# Side-chain replacements in a nanobody against glutaredoxin

The target was a glutaredoxin from Gammaproteobacteria.

Target sequence: MSEIIIYAKDYCPYCKTAKALMKSLNWQFHEIDVTHNATAFAEMVSLSQRKTVPQIFIKGEHIGGCDDFKAYLKQRGALSVSGDE

Starting nanobody, numbered sequentially along the chain: QVQLVESGGGLVQAGGSLRLSCGASGTDFSSYAMGWYRQASGKQRELVASINSNGRTVYADSVKGRFTISRDNAKNTVYLQMNSLKPEDTAVYYCKAFQIKKSRRRGYWGQGTQVTVSS

This is the structural model for those sequences.
Amino acid sequence: MSEIIIYAKDYCPYCKTAKALMKSLNWQFHEIDVTHNATAFAEMVSLSQRKTVPQIFIKGEHIGGCDDFKAYLKQRGALSVSGDE
Amino acid sequence: QVQLVESGGGLVQAGGSLRLSCGASGTDFSSYAMGWYRQASGKQRELVASINSNGRTVYADSVKGRFTISRDNAKNTVYLQMNSLKPEDTAVYYCKAFQIKKSRRRGYWGQGTQVTVSS
Repeated sequence: MSEIIIYAKDYCPYCKTAKALMKSLNWQFHEIDVTHNATAFAEMVSLSQRKTVPQIFIKGEHIGGCDDFKAYLKQRGALSVSGDE
Repeated sequence: QVQLVESGGGLVQAGGSLRLSCGASGTDFSSYAMGWYRQASGKQRELVASINSNGRTVYADSVKGRFTISRDNAKNTVYLQMNSLKPEDTAVYYCKAFQIKKSRRRGYWGQGTQVTVSS
């Protein structure tokens, strides 16, 4: 699925967590590195209205950051919630 | 193909006001986020203000309280009202339209309009 865009910085832990979740689901994504790209960072801010990374878009819809992405996955049943007990 | 044309730039004394306009053609304007950027001589282009398709705005800290971005989707136009202008606001101002749709990024720039603020 190449309908996912993530704006990220090089050593952002939340960015790494979000990408790891996408990889564990075998989901393809397009990463936009904003660490040293002021134009890409401004694009992220304009589209998301937020100045923090990551910012995730799925099929053009702004999902939010890592916590928002985890919530998105839970709603779709793609992320295991507790239940082990 | 999207074309953007800026207007309203010029020379103004410090403390004065200018209103920039950016007309868009060849696109579904209402689906785009619109932004104003500026580039002073010898510096990198920076975001000044943006307004998304839902009307929500973001401003650079250096212009908050002085500049206001707005859009008129019926006229395919975005505006930048610039009040209390300072010499450091001198720059070429660029309009940008951009969107993400189905994981495709599209961005278009205008030609720029010069704003010069004299002390």

Every structure and outcome here was computed, and none rests on a binding measurement.

## N52T + S53Y

The first mutant changed two neighbors in the binder's CDR2 loop. The starting design, which served as the running best, could not be placed reliably on the target, so neither N52 nor S53 had known partners.

The pair was predicted to be harmful. It introduced a branched side chain and a bulky ring, but the mutant's position was also uncertain, so no contact explained the result.

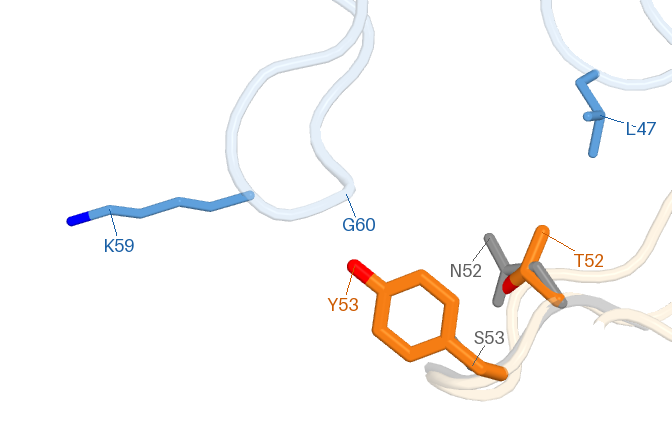
N52T + S53Y near target L47, K59 and G60, with the old binder laid onto the new pose, old side chains in gray, new ones in orange and target residues in blue. Only one of the repeated predictions is pictured each time, with dashes for its possible hydrogen bonds; some don't hold up in repeat predictions, and the text doesn't count them.

## R105L

In the binder's CDR3 loop, positively charged R105, which had no established contacts, gave way to hydrophobic leucine.

This replacement was predicted to be harmful. Docking stayed unresolved, leaving it unclear whether the lost charge or the new shape mattered.

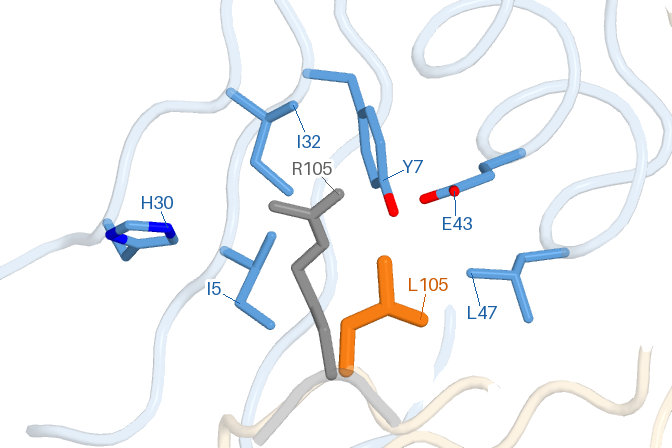
R105L with target I5, Y7, H30, I32, E43 and L47.

## N52Q + R105H

This mutant lengthened the amide at CDR2 position 52 and put a mostly neutral histidine at CDR3 position 105. Neither original residue had an identifiable partner.

The prediction was that the combination would be harmful. No dependable interface appeared, and either replacement could have been responsible.

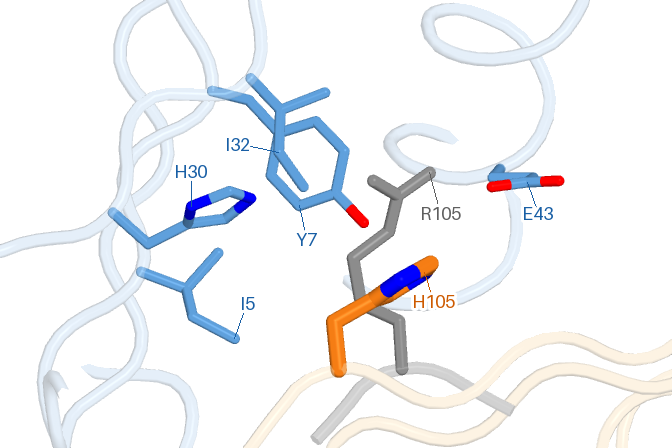
R105H with target I5, Y7, H30, I32 and E43.

## R56L + Q99S

R56 in CDR2 became leucine, and Q99 in CDR3 shrank to serine. What the old side chains touched was unknown.

Together they were predicted to be harmful. Both replacements removed long polar side chains, but without a trustworthy complex that could not be tied to a lost interaction.

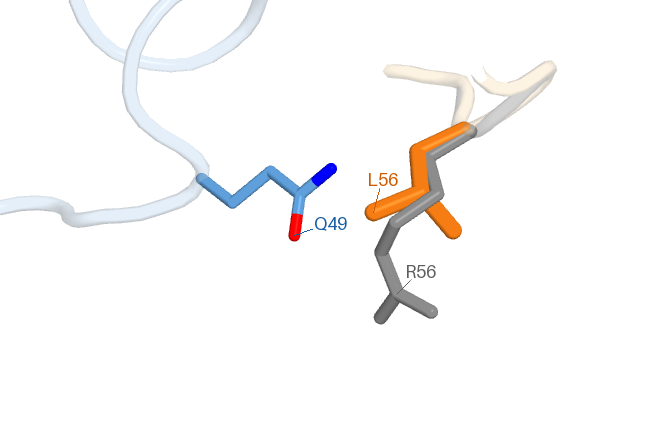
R56L near target Q49, with the old binder laid onto the new pose.

## F98H + I100H

Histidine replaced the hydrophobic CDR3 residues F98 and I100, neither of which had assigned contacts.

The double replacement was predicted to be harmful, and the binder remained unplaced. Histidine is more costly to bury than phenylalanine or isoleucine, so one or both positions may have needed a nonpolar side chain.

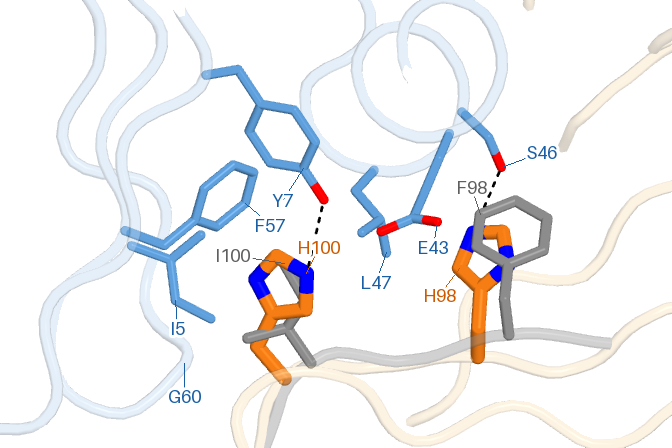
F98H + I100H with target I5, Y7, E43, S46, L47, F57 and G60.

## V58P

V58, at the end of CDR2 and without a known partner, became proline.

Proline was predicted to be harmful here. The model offered no reliable contacts, although proline restricts the backbone and removes its amide hydrogen, which might have disturbed the local structure.

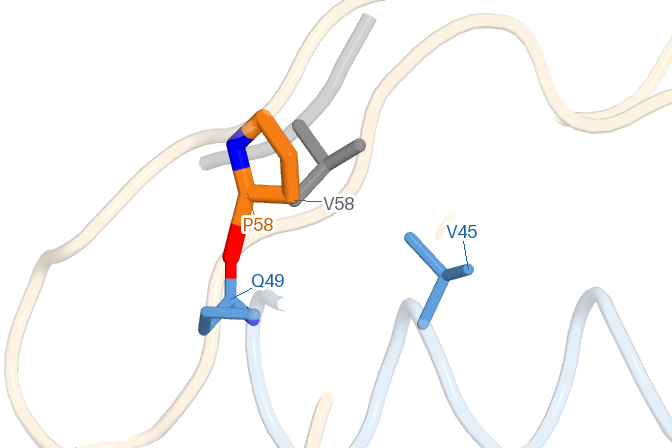
V58P with target V45 and Q49.

## K102R

Arginine replaced K102 in CDR3, whose position against the target was undetermined.

The exchange was predicted to be harmless, with no clear gain, and was not kept. Docking was still ambiguous. Both side chains are long and positive, which may explain the small difference.

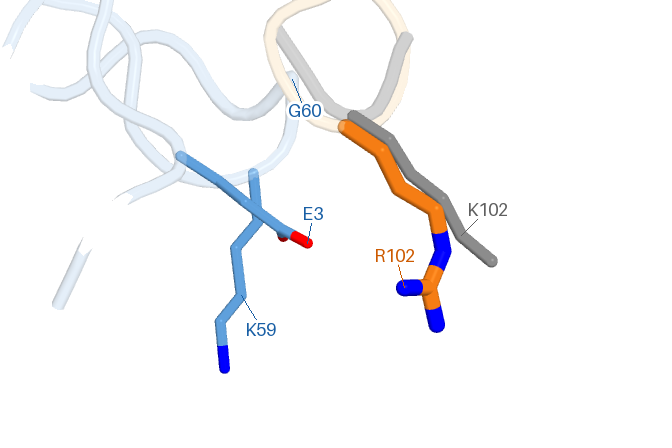
K102R with target E3, K59 and G60.

## R104S

R104, another CDR3 residue with no established partner, was cut down to serine.

This too was predicted to be harmless, leaving the running best in place. No convincing pose emerged, but the result suggested that arginine's charge and length contributed little here.

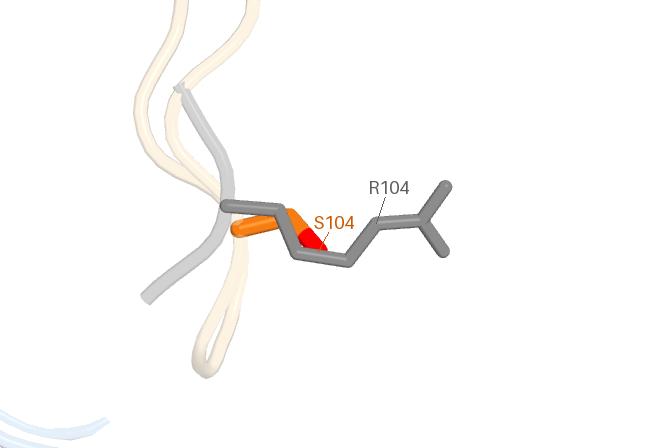
R104S, with no target residue close enough to be drawn.

## S50G

At the start of CDR2, S50 lost its side chain by becoming glycine. The serine had no contacts that could be trusted.

Its removal was predicted to be harmful. With the complex still unsettled, a lost hydroxyl interaction and a looser backbone were both possible causes.

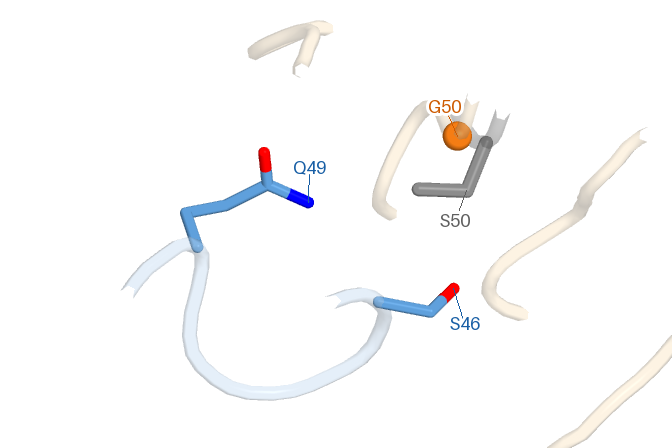
S50G with target S46 and Q49.

## R104M

Methionine, long but uncharged, replaced CDR3 R104, which still lacked a known partner.

Like serine, it was predicted to be harmless without being an improvement, and it was dropped. The pose stayed uncertain, and the position seemed indifferent to quite different side chains.

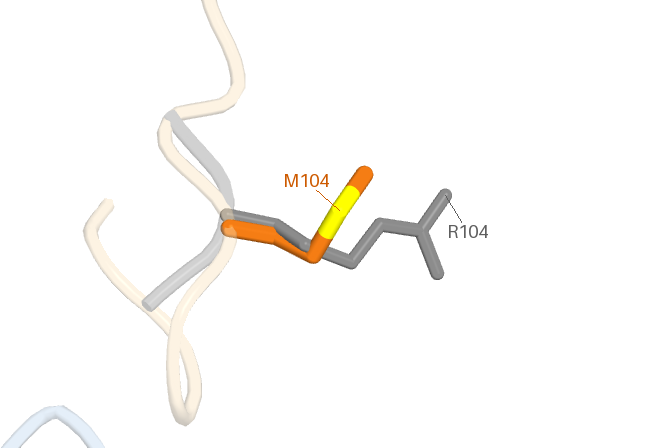
R104M, with no target residue close enough to be drawn.

## T57D + Y59I

This mutant added a negative charge at T57 and traded the ring of Y59 for a branched aliphatic group. Neither CDR2 residue had defined contacts.

The pair was predicted to be harmless, and the running best stood. No firm interface formed, so tolerance at both sites could not be distinguished from effects that canceled.

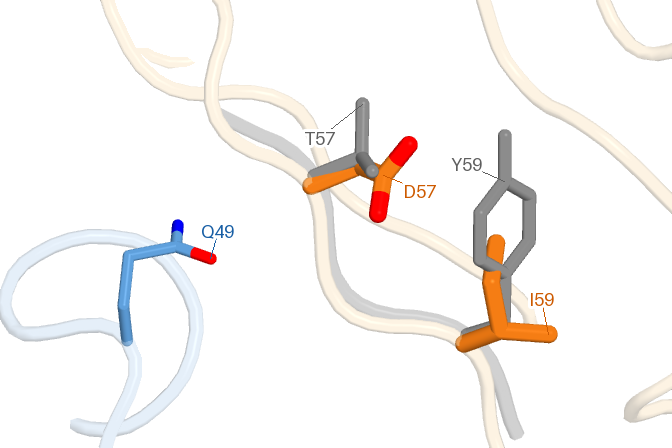
T57D + Y59I with target Q49.

## V58L

CDR2 V58, its partners still unknown, grew to leucine.

Even this conservative replacement was predicted to be harmful, and no reliable contacts explained why. Since proline had also fared worse, the position may have favored valine's compact, beta-branched shape, which suits an extended backbone.

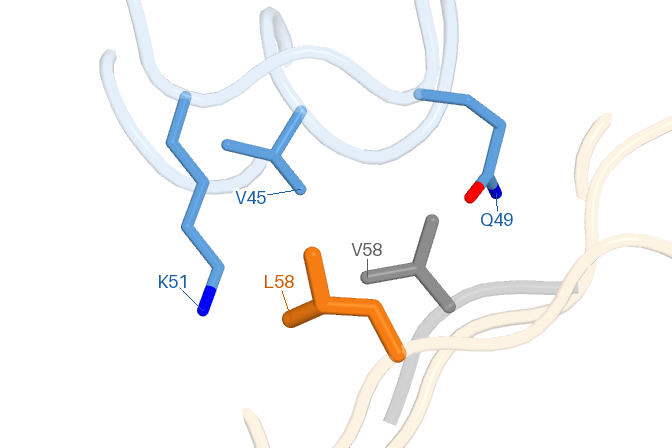
V58L with target V45, Q49 and K51.

## R104G

Glycine replaced CDR3 R104, which had no assignable contact in the running best.

This replacement was predicted to be greatly helpful, and the mutant became the running best. The binder now took up a credible position, although G104 itself only grazed target E3. Removing the charge or bulk was an unlikely explanation, because serine and methionine had made little difference. Glycine can adopt backbone angles that other residues resist, so it probably let CDR3 bend into a shape that fitted the target.

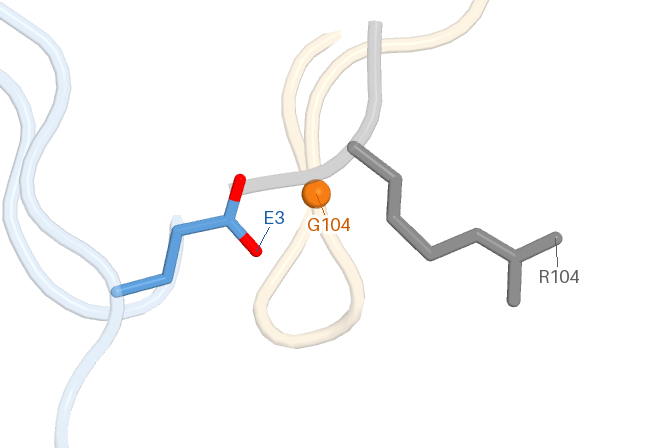
R104G with target E3.

## N52S + F98S + S103T + R105F

These replacements were made on the R104G design. In CDR2, N52 had lightly touched target S46 and Q49. In CDR3, F98 had rested against target E43, S46 and L47, and S103 had brushed target E3. Binder R105 had leaned on target I32 and formed a salt bridge, a pairing of opposite charges, with target E43.

The set was predicted to be very harmful, and the binder lost its defined position. Removing the F98 ring from the target's helix was a plausible cause, as was breaking the salt bridge, but no replacement was tested separately.

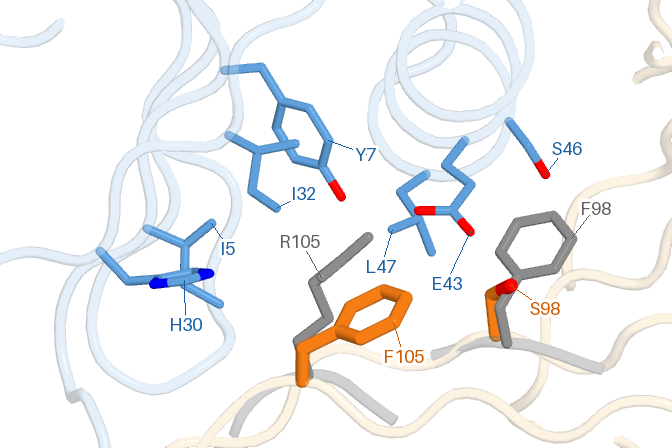
R105F and F98S with target I5, Y7, H30, I32, E43, S46 and L47.

## R56N + F98Y + K102R + R105L

In the running best, CDR2 R56 had lain against target Q49, and CDR3 K102 against target K59. Binder F98 had covered target E43, S46 and L47, while binder R105 had reached target I32 and E43.

This combination was also predicted to be very harmful, with no dependable docking left. Tyrosine kept the ring at position 98 but added a hydroxyl, which can be costly in a snug site without a hydrogen-bond partner. That was only one candidate, since the other replacements came with it.

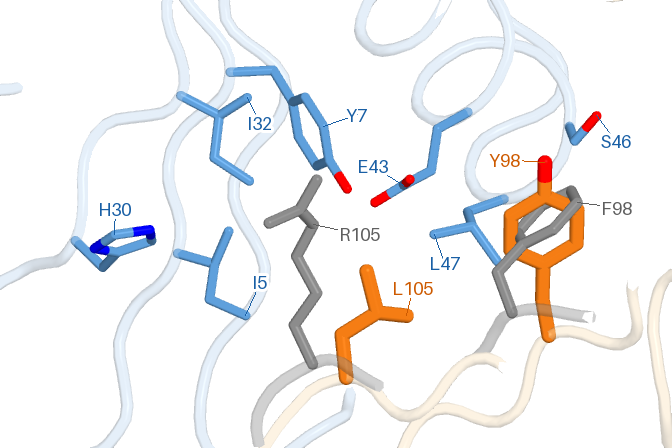
R105L and F98Y with target I5, Y7, H30, I32, E43, S46 and L47.

## K101G + K102R + R105L + R106L

All of these replacements fell in CDR3. Binder K101 had skimmed target K59 and G60, and binder K102 had rested on target K59. R105 had held its contact with target I32 and its salt bridge to target E43, while R106 had made no consistent contact.

The mutant was predicted to be greatly helpful and took over as the running best. G101 formed a backbone-to-backbone hydrogen bond with target G60, while binder I100 lost its packing against that residue. R102 lay against target K59 despite their like charges. L105 lightly touched the hydrophobic target residues I5, Y7, I32 and L47, and L106 stayed out of regular contact.

The framework also gained contacts. Binder Y37 hydrogen-bonded to target E43, and binder L47 met target T39 through both packing and a backbone hydrogen bond.

A more flexible, less positive CDR3 may have let the whole binder seat better, though no single replacement could be credited. K102R and R105L had both appeared in the preceding mutant, so they were not harmful in every setting, and the R105 salt bridge was evidently dispensable here.

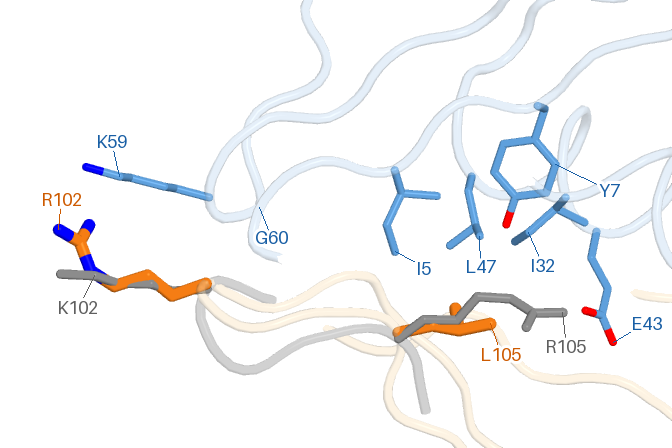
R105L and K102R with target I5, Y7, I32, E43, L47, K59 and G60.

## R56N + Q99K

In the new running best, CDR2 R56 had hydrogen-bonded to target Q49, and CDR3 Q99 had made glancing contact with target L47.

The pair was predicted to be helpful and was carried forward. N56 kept the hydrogen bond, and K99 touched target L47 just as lightly, so the contacts did not explain the gain. A shorter side chain at position 56 might make the same bond while giving up less flexibility, but the two replacements were not separated.

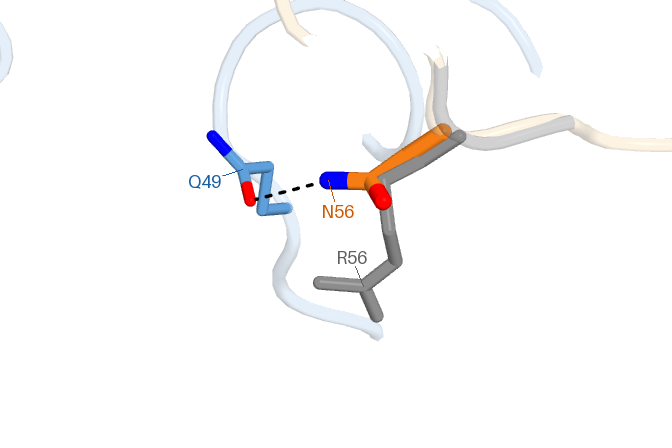
R56N with target Q49.

## The accumulated replacements

The best design overall carried R56N + Q99K + K101G + K102R + R104G + R105L + R106L. It had a confidently modeled interface and was predicted to be far better than the start.

Final sequence: QVQLVESGGGLVQAGGSLRLSCGASGTDFSSYAMGWYRQASGKQRELVASINSNGNTVYADSVKGRFTISRDNAKNTVYLQMNSLKPEDTAVYYCKAFKIGRSGLLGYWGQGTQVTVSS

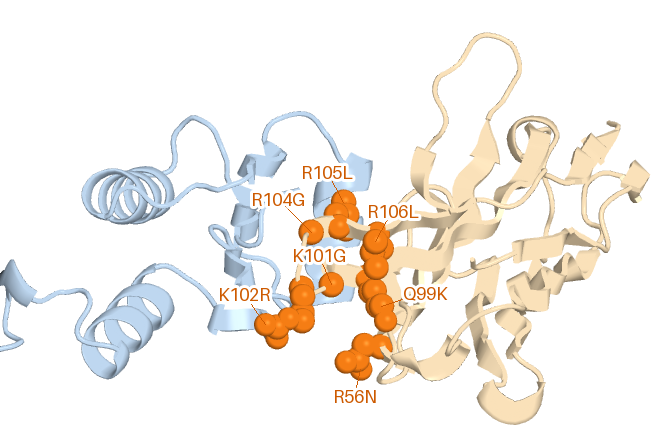
The whole final complex, with the target in pale blue, the binder in pale orange and side chains that differ from the start as orange spheres.

## What this target wants from a binder

The predictions favored a hydrophobic center with polar contacts around it. Binder F98 supplied a ring against target E43, S46 and L47, and binder I100 an aliphatic group against target I5, Y7, L47 and F57.

Along the target's helix, compact nonpolar V58 of the binder met target A42 and V45, while framework L47 packed against target T39 and A42. Target E43 was served by a hydrogen bond from binder Y37 and a salt bridge from binder K96, though these framework and loop-base residues, Y37, L47 and K96, were never varied. Small polar side chains suited CDR2: binder S50 hydrogen-bonded to target S46, N52 to the backbone of that serine, and N56 to target Q49.

In CDR3, backbone freedom appeared to matter. Glycine at position 104 was the only replacement shown to help on its own. Binder G101 and S103 paired backbone to backbone with target G60 and S2, respectively. Binder R102 packed against target K59, but the like charges made it a doubtful feature to copy.

The predictions argued against glycine at binder position 50 and proline or leucine at 58, all tested before the pose had settled. They also discouraged more polar residues at 98 and 100 and changes to N52, although that evidence came only from combined replacements. Leucine at 105 was favored only alongside the other CDR3 changes.